Nanobody variants against human alsin

The starting design is a 125-residue nanobody that sits on a largely helical surface of human alsin (ALS2), touching it through CDR2 and CDR3. All structures and outcomes here are computed predictions, and none has been tested experimentally.

Target sequence: GYIASLHELATTERRFYSKLSDIKSQILRPLLSLENLGTTTTVQLLQEVASRFSKLCYLIGQHGASLSSFLHGVKEARSLVILKHSSLFLDSYTEYCTSITNFLVMGGFQLLAKPAIDFLNKNQELLQDLSEVNDENTQLMEILNTLFFLPIRRLHNYAKVLLKLATCFEVASPEYQKLQDSSSCYECLALHLGRK

Starting nanobody: QVQLVETGGGLVQPGGSLRLSCTASGFTFTYYAMNWVRQAPGKGLEWLSGIDPGGGSTYYADSVKGRFTISRDNAKNTLYLQMNSLQPDDTAVYFCAKGGRYMDYMRSPDAFDIWGQGTQVTVSS

Backbone model:
């Protein structure tokens, strides 16, 4: 039912936030602290990816905190962060997807200087663990691509949970329509960004 | 030594505008994201705005979006904040703060380790 679907969303959102936080703290921050990363253009594109990733991570963290607060005693049943902040989520995902696409089109991680590549190779087990890539023969560049597209994959999950929540209301209700519209927005965005 | 110096504060009437400047020295300015933070009388620190190292992207708190504009001139090692439509609630000391190698969305401005002395902005009729 409604409460069970909210618990699922809260649990998986906290888990996803933790994973993004680990990527930020253990990969992005140390990588970007290196003195020689590559050309000025490559570094600037990667910096934009990291900045947009950090904003998305922050918004997901706020969403997880709001869900936990709601489930522990806040009685506003219709006060979902996704509903109140859907434009913020859509804008942040779009900005992030644009930044990672721009970076990859220009050559991506393959254009990084040797110190950056050495850092990434040294951390390959951590990268595989964070990306959930199980095949030990998977190449570093595929692991990195999988890792940085995790947020786009999450969009499909949001769409599914919003539909589950909508089934808890009457079809004629404003709540049903808002949840279904929001689910459609996330699904359309996921399909659009996935074509890249 | 790393140093940030804010200027451009002052007394302005409600609805007015001010442009703050922050001059940086002692580090490679173009490598780092930069931020504006303020502290109103008797209140905690409030993050207002941030900008990527190259100036390609800008970020704003909801309380100032549409009214404030952050920019940087990397050739002059200077960060700017254009503040329009100022209200009495904007009265505060305004600080620039050095960020990391990318714009990290920090929840607490207390985590910045390098700050300017601040410049006072007072909005009063």
């Amino acid at each position: 039912g409604y409460i069970a679907s909210l618990h699922e969303l809260a649990t998986t959102e906290r888990r996803f936030y933790s994973k993004l936080s680990d990527i930020k703290s253990q990969i992005l921050r140390p990588l970007l602290s290196l003195e020689n990363l590559g050309t000025t253009t490559t570094v600037q594109l990667l910096q934009e990816v990291a900045s947009r990733f950090s904003k998305l991570c922050y918004l997901i963290g706020q969403h997880g905190a709001s869900l936990s607060s709601f489930l522990h005693g806040v009685k506003e049943a219709r006060s979902l962060v996704i509903l109140k902040h859907s434009s913020l989520f859509l804008d942040s995902y779009t900005e992030y997807c644009t930044s990672i696409t721009n970076f990859l089109v220009m050559g991506g991680f393959q254009l990084l200087a040797k110190p950056a590549i050495d850092f990434l190779n040294k951390n390959q087990e951590l990268l595989q663990d964070l990306s959930e890539v199980n095949d030990e023969n998977t190449q570093l560049m595929e692991i990195l691509n999988t890792l940085f597209f995790l947020p786009i994959r999450r969009l499909h999950n949001y769409a599914k949970v919003l539909l589950k929540l909508a089934t808890c209301f009457e079809v004629a209700s404003p709540e049903y329509q808002k949840l279904q519209d929001s689910s459609s927005c996330y699904e359309c965005l996921a399909l659009h960004l996935g074509r890249k | 030594q790393v140093q940030l110096v804010e200027t451009g504060g002052g007394l302005v009437q409600p609805g007015g505008s001010l442009r703050l400047s922050c001059t940086a020295s002692g580090f490679t300015f173009t490598y780092y994201a930069m931020n504006w933070v303020r502290q109103a009388p008797g209140k905690g620190l409030e993050w207002l705005s941030g900008i990527d190292p190259g100036g390609g992207s800008t970020y704003y708190a909801d309380s100032v979006k549409g009214r404030f504009t952050i920019s940087r001139d990397n050739a002059k090692n200077t960060l700017y904040l254009q503040m329009n439509s100022l209200q009495p609630d904007d009265t505060a000391v305004y600080f620039c703060a050095k960020g990391g190698r990318y714009m990290d969305y920090m929840r607490s401005p207390d985590a910045f380790d390098i700050w300017g002395q601040g410049t006072q902005v007072t909005v009063s009729s």

Numbering is sequential along each chain and follows no antibody scheme. In CDR2, Asp52 hydrogen-bonds to alsin's Ser51 and lies near its Glu48. Pro53 rests on target Gln47, while Ser57 and Tyr59 both meet target Arg52. CDR3 runs from Arg101 and Tyr102, on alsin's Leu32, to Tyr105 and Arg107, on its Tyr58. Between them, Asp104 forms salt bridges with target Lys24 and Arg29.

Every swap is made in the nanobody, on the working design, meaning the best so far. Swaps carry forward only when their design ranks better.

Design 1. Ser57Glu with Met103Leu ranks far worse than the start. Before the swaps, Ser57 hydrogen-bonds to target Arg52 and the backbone of Met103 to target Ser51. Afterwards the nanobody cannot be placed reliably, so there are no new contacts to show which swap does the damage.

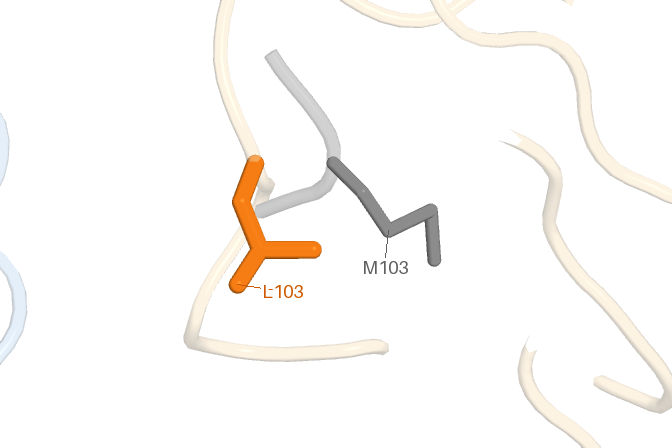
Met103Leu, with the old binder laid onto the new pose, the old side chain gray and the new one orange; target residues, blue in close-ups, are too distant to be drawn. Throughout, dashed lines are the polar contacts of just the one model drawn; the discussion ignores those that don't recur across predictions.

Design 2. Pairing Ser57Tyr with Tyr102Glu also ranks far worse. The swaps replace the serine bonded to target Arg52 and the ring lying against target Leu32 and Ala50, and the resulting pose is uncertain. A carboxylate probably suits that nonpolar patch poorly, though the extra bulk at position 57 could also be responsible.

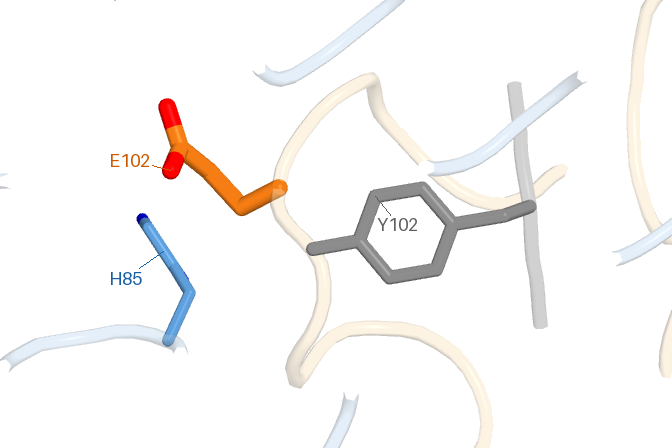
Tyr102Glu and target His85, with the old binder laid onto the new pose.

Design 3. With Met103Leu and Tyr105Glu, the design ranks worse. In the start, Tyr105 lies against target Lys55 and Tyr58, and the backbones of residues 103 and 105 bond to target Ser51 and Ser54, respectively. No dependable pose remains. Losing the ring is a plausible cause, but the two swaps are not separated.

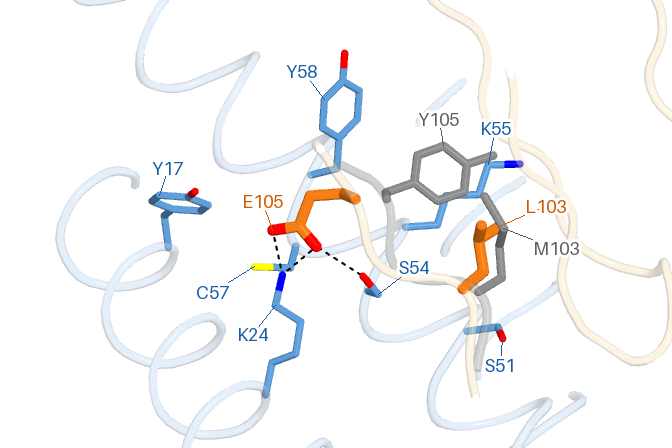
Tyr105Glu and Met103Leu, with target residues including Ser51, Ser54, Lys55 and Tyr58.

Design 4. Gly54Ser plus Met103Phe ranks better and becomes the working design. The new serine only grazes target Gln44, like the glycine, and Phe103 keeps the backbone bond to target Ser51. Elsewhere, Tyr105 gains packing against alsin's Ser54, while CDR2 loses hydrogen bonds to alsin's Ser51 and Arg52. These contacts do not clearly explain the gain, and neither swap can be credited alone.

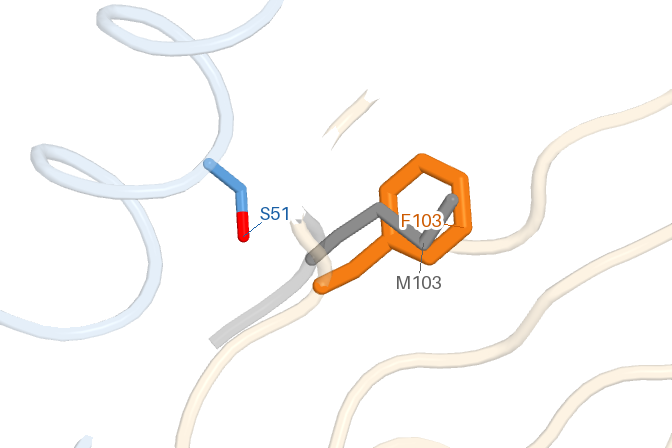
Met103Phe beside target Ser51.

Design 5. Tyr105Met, on its own, ranks worse than the working design. The tyrosine lies against target Ser54, Lys55 and Tyr58, whereas the methionine variant has no trustworthy placement. Methionine is hydrophobic, but its flexible chain probably substitutes poorly for a flat ring.

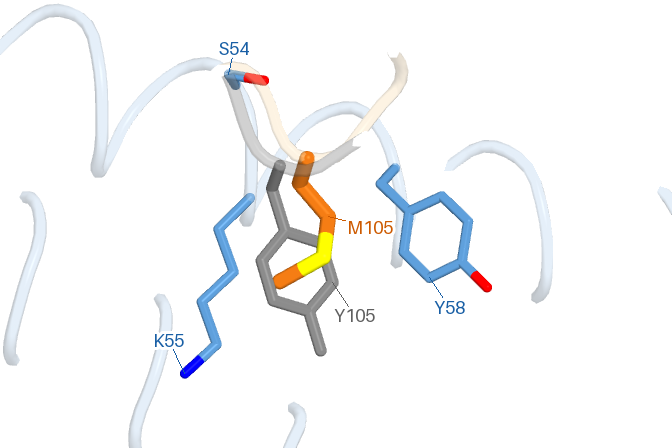
Tyr105Met with target Ser54, Lys55 and Tyr58.

Design 6. The swap Tyr105Gln ranks far worse. The same tyrosine contacts give way to an uncertain pose. Glutamine can form hydrogen bonds but offers little nonpolar surface, which suggests that polarity cannot replace packing against alsin's Tyr58 ring and the hydrocarbon part of its Lys55.

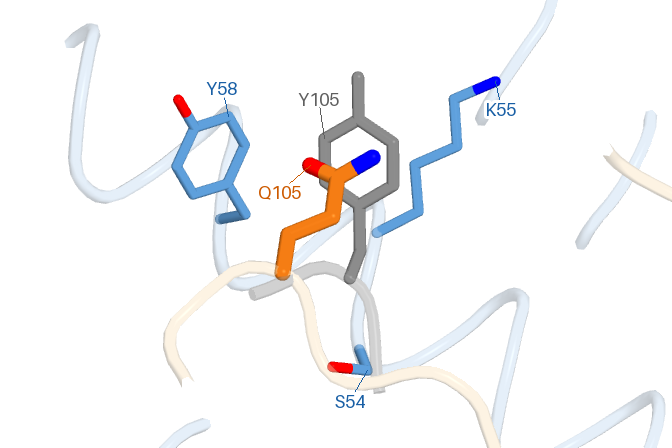
Tyr105Gln with target Ser54, Lys55 and Tyr58.

Design 7. Tyr105Trp ranks far worse too, again leaving no reliable pose. An aromatic side chain is evidently not enough. The larger indole may not fit where tyrosine meets target Ser54, Lys55 and Tyr58, so size and shape probably matter as well.

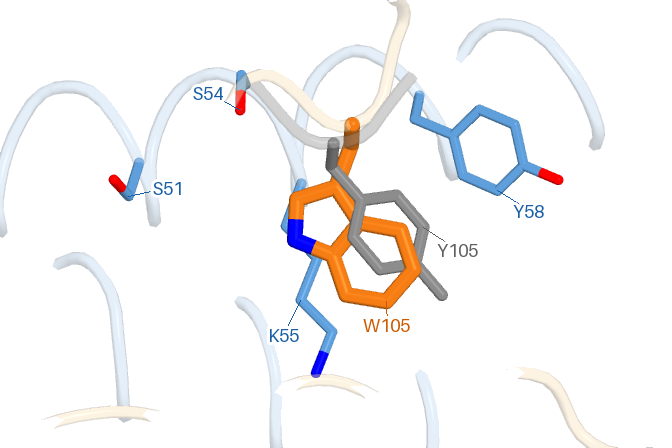
Tyr105Trp with target Ser51, Ser54, Lys55 and Tyr58.

Design 8. Ser54Tyr and Met106Lys together rank about the same, and neither is kept. The tyrosine settles against target Gln44, which the serine only brushes. Lys106 just reaches target Tyr58, whereas the methionine has no consistent partner. CDR2 gains polar contacts with alsin's Arg52, but nanobody Arg101 loses its hold on target Leu32 and Leu34, so gains and losses may cancel.

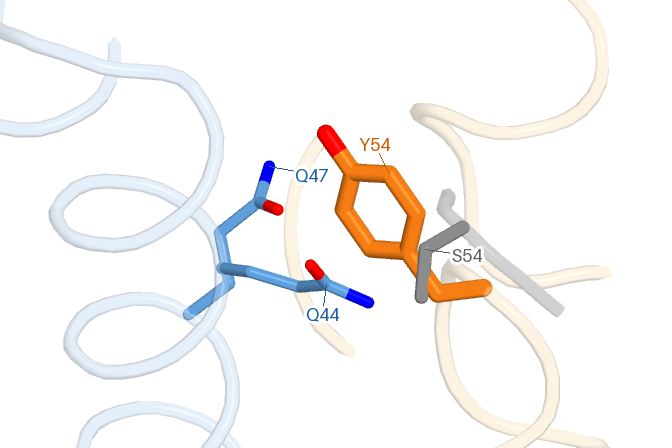
Ser54Tyr with target Gln44 and Gln47.

Design 9. Met106Phe and Arg107Asp together rank far better, and both enter the working design. Position 106 goes from no lasting contact to lying against target Lys24, Ser54, Cys57 and Tyr58. Position 107 trades a hydrogen bond to target Tyr58 for a salt bridge with target Arg29, which nanobody Tyr102 now also touches. The ring probably fills unused surface while the acid complements a positive patch, though this design cannot divide the credit.

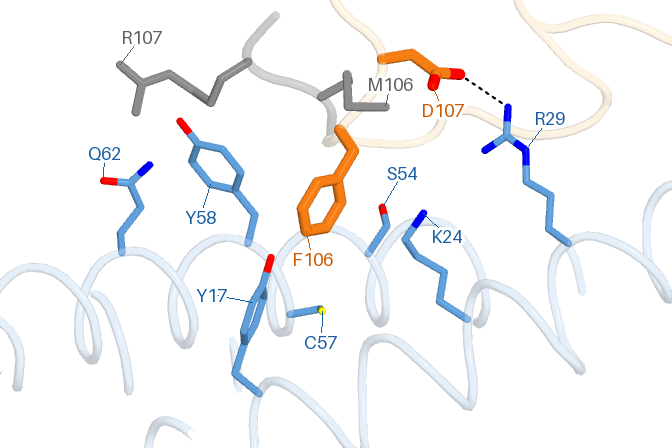
Met106Phe and Arg107Asp, with target residues including Lys24, Arg29, Ser54, Cys57 and Tyr58.

Design 10. With Asp107Gln, the design ranks far worse. Glutamine finds no stable partner in place of the salt bridge to target Arg29, and nanobody Tyr102 and Asp104 lose their respective packing and salt bridge with that arginine. New hydrogen bonds elsewhere do not compensate. This single swap suggests that the negative charge at 107 helps hold the neighbouring loop against alsin.

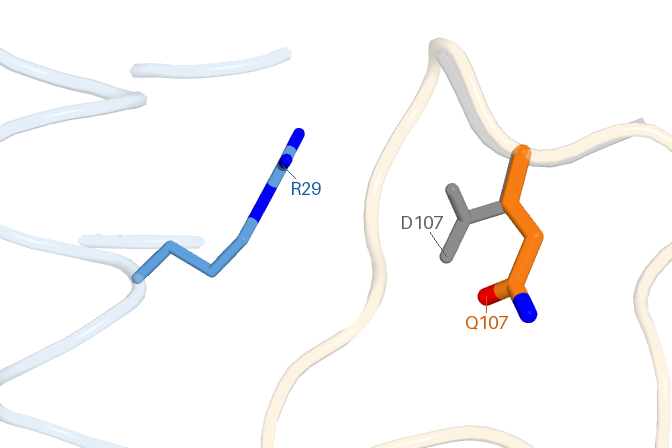
Asp107Gln with target Arg29.

Design 11. Asp52Thr ranks far better and is carried forward. The aspartate makes only glancing contact with target Ser51, whereas threonine both hydrogen-bonds to target Glu48 and rests against it. Nanobody Ser54 and the backbones of Gly56 and Ser57 now bond to that glutamate too. Removing a negative charge probably relieves repulsion and lets CDR2 close around the target's carboxylate.

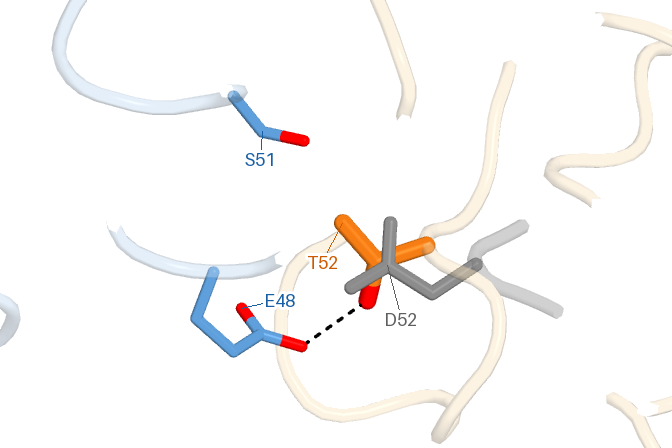
Asp52Thr with target Glu48 and Ser51.

Design 12. Ser54Arg ranks far worse than the new working design. Arginine keeps the packing against target Gln44 but loses the serine's hydrogen bond to target Glu48, and forms no salt bridge despite its opposite charge. The backbone bond from nanobody Tyr31 to target Gln47 also goes. Tyrosine is tolerated here in design 8, before the Glu48 bonds form, so the small hydroxyl may matter mainly once they are present.

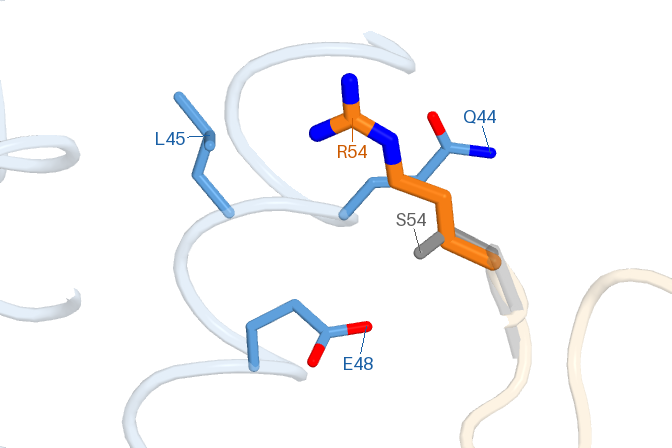
Ser54Arg with target Gln44, Leu45 and Glu48.

Design 13. Combining Tyr59Ser with Tyr105Asp ranks far worse. Both tyrosines lie against target Lys55, with Tyr59 also covering target Arg52, and without them the pose is unreliable. Lost aromatic packing is a likely reason, but the earlier results at 105 mean that swap alone could account for the drop.

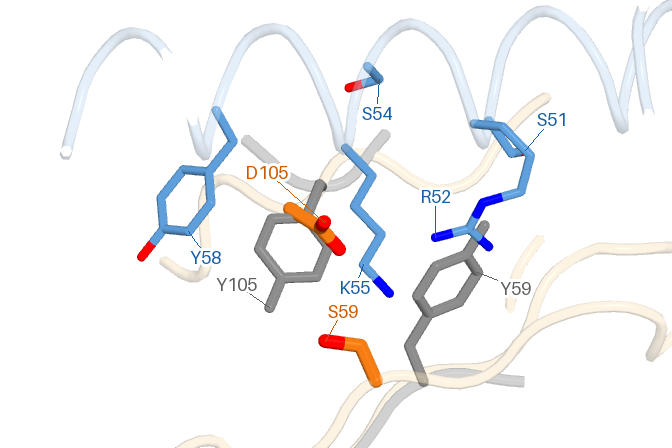
Tyr105Asp and Tyr59Ser with target Ser51, Arg52, Ser54, Lys55 and Tyr58.

Design 14. The pair Pro53His and Tyr59Leu ranks far worse. Beforehand, Pro53 rests on target Gln47 and Tyr59 on target Arg52 and Lys55; afterwards no placement is convincing. Histidine may disturb a turn shaped by proline, or leucine may cover less surface than the ring, and the contacts cannot distinguish these explanations.

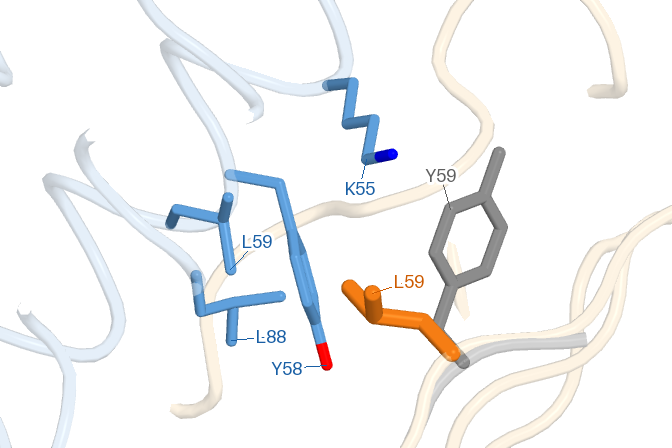
Tyr59Leu and target Lys55, Tyr58, Leu59 and Leu88, with the old binder laid onto the new pose.

The best overall is design 11, which carries Asp52Thr, Gly54Ser, Met103Phe, Met106Phe and Arg107Asp. It ranks far better than the start, and its interface is predicted with confidence.

Final nanobody: QVQLVETGGGLVQPGGSLRLSCTASGFTFTYYAMNWVRQAPGKGLEWLSGITPSGGSTYYADSVKGRFTISRDNAKNTLYLQMNSLQPDDTAVYFCAKGGRYFDYFDSPDAFDIWGQGTQVTVSS

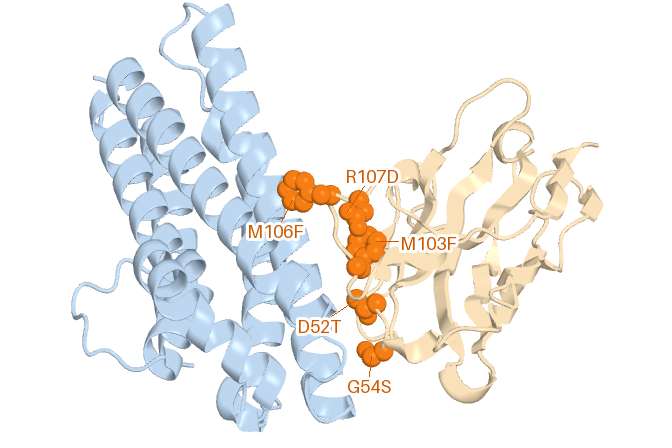
The whole final complex, with alsin pale blue, the nanobody pale orange and the side chains that differ from the start as orange spheres.

The predictions favor a binder that matches three patches on alsin. Around target Glu48, they favor small, uncharged hydrogen-bond donors in CDR2, namely Thr52, Ser54 and Ser57, helped by the loop's backbone. Facing target Lys24 and Arg29, they favor the acids Asp104 and Asp107. Around target Tyr58, they favor aromatic packing, with tyrosine preferred over every alternative tried at 105 and phenylalanine at 106, although the latter is tested only alongside Asp107.

Nanobody Pro53, Tyr59 and Tyr102 add packing and appear worth keeping, though the evidence comes from paired swaps. Phe103 meets the target through its backbone, so its side-chain preference is less clear, and the case for Arg101 and Asp104 rests on contacts alone. The predictions disfavor an aspartate at 52 near alsin's Glu48, an arginine at 54, loss of the acid at 107 and replacement of Tyr105, even by a larger aromatic residue.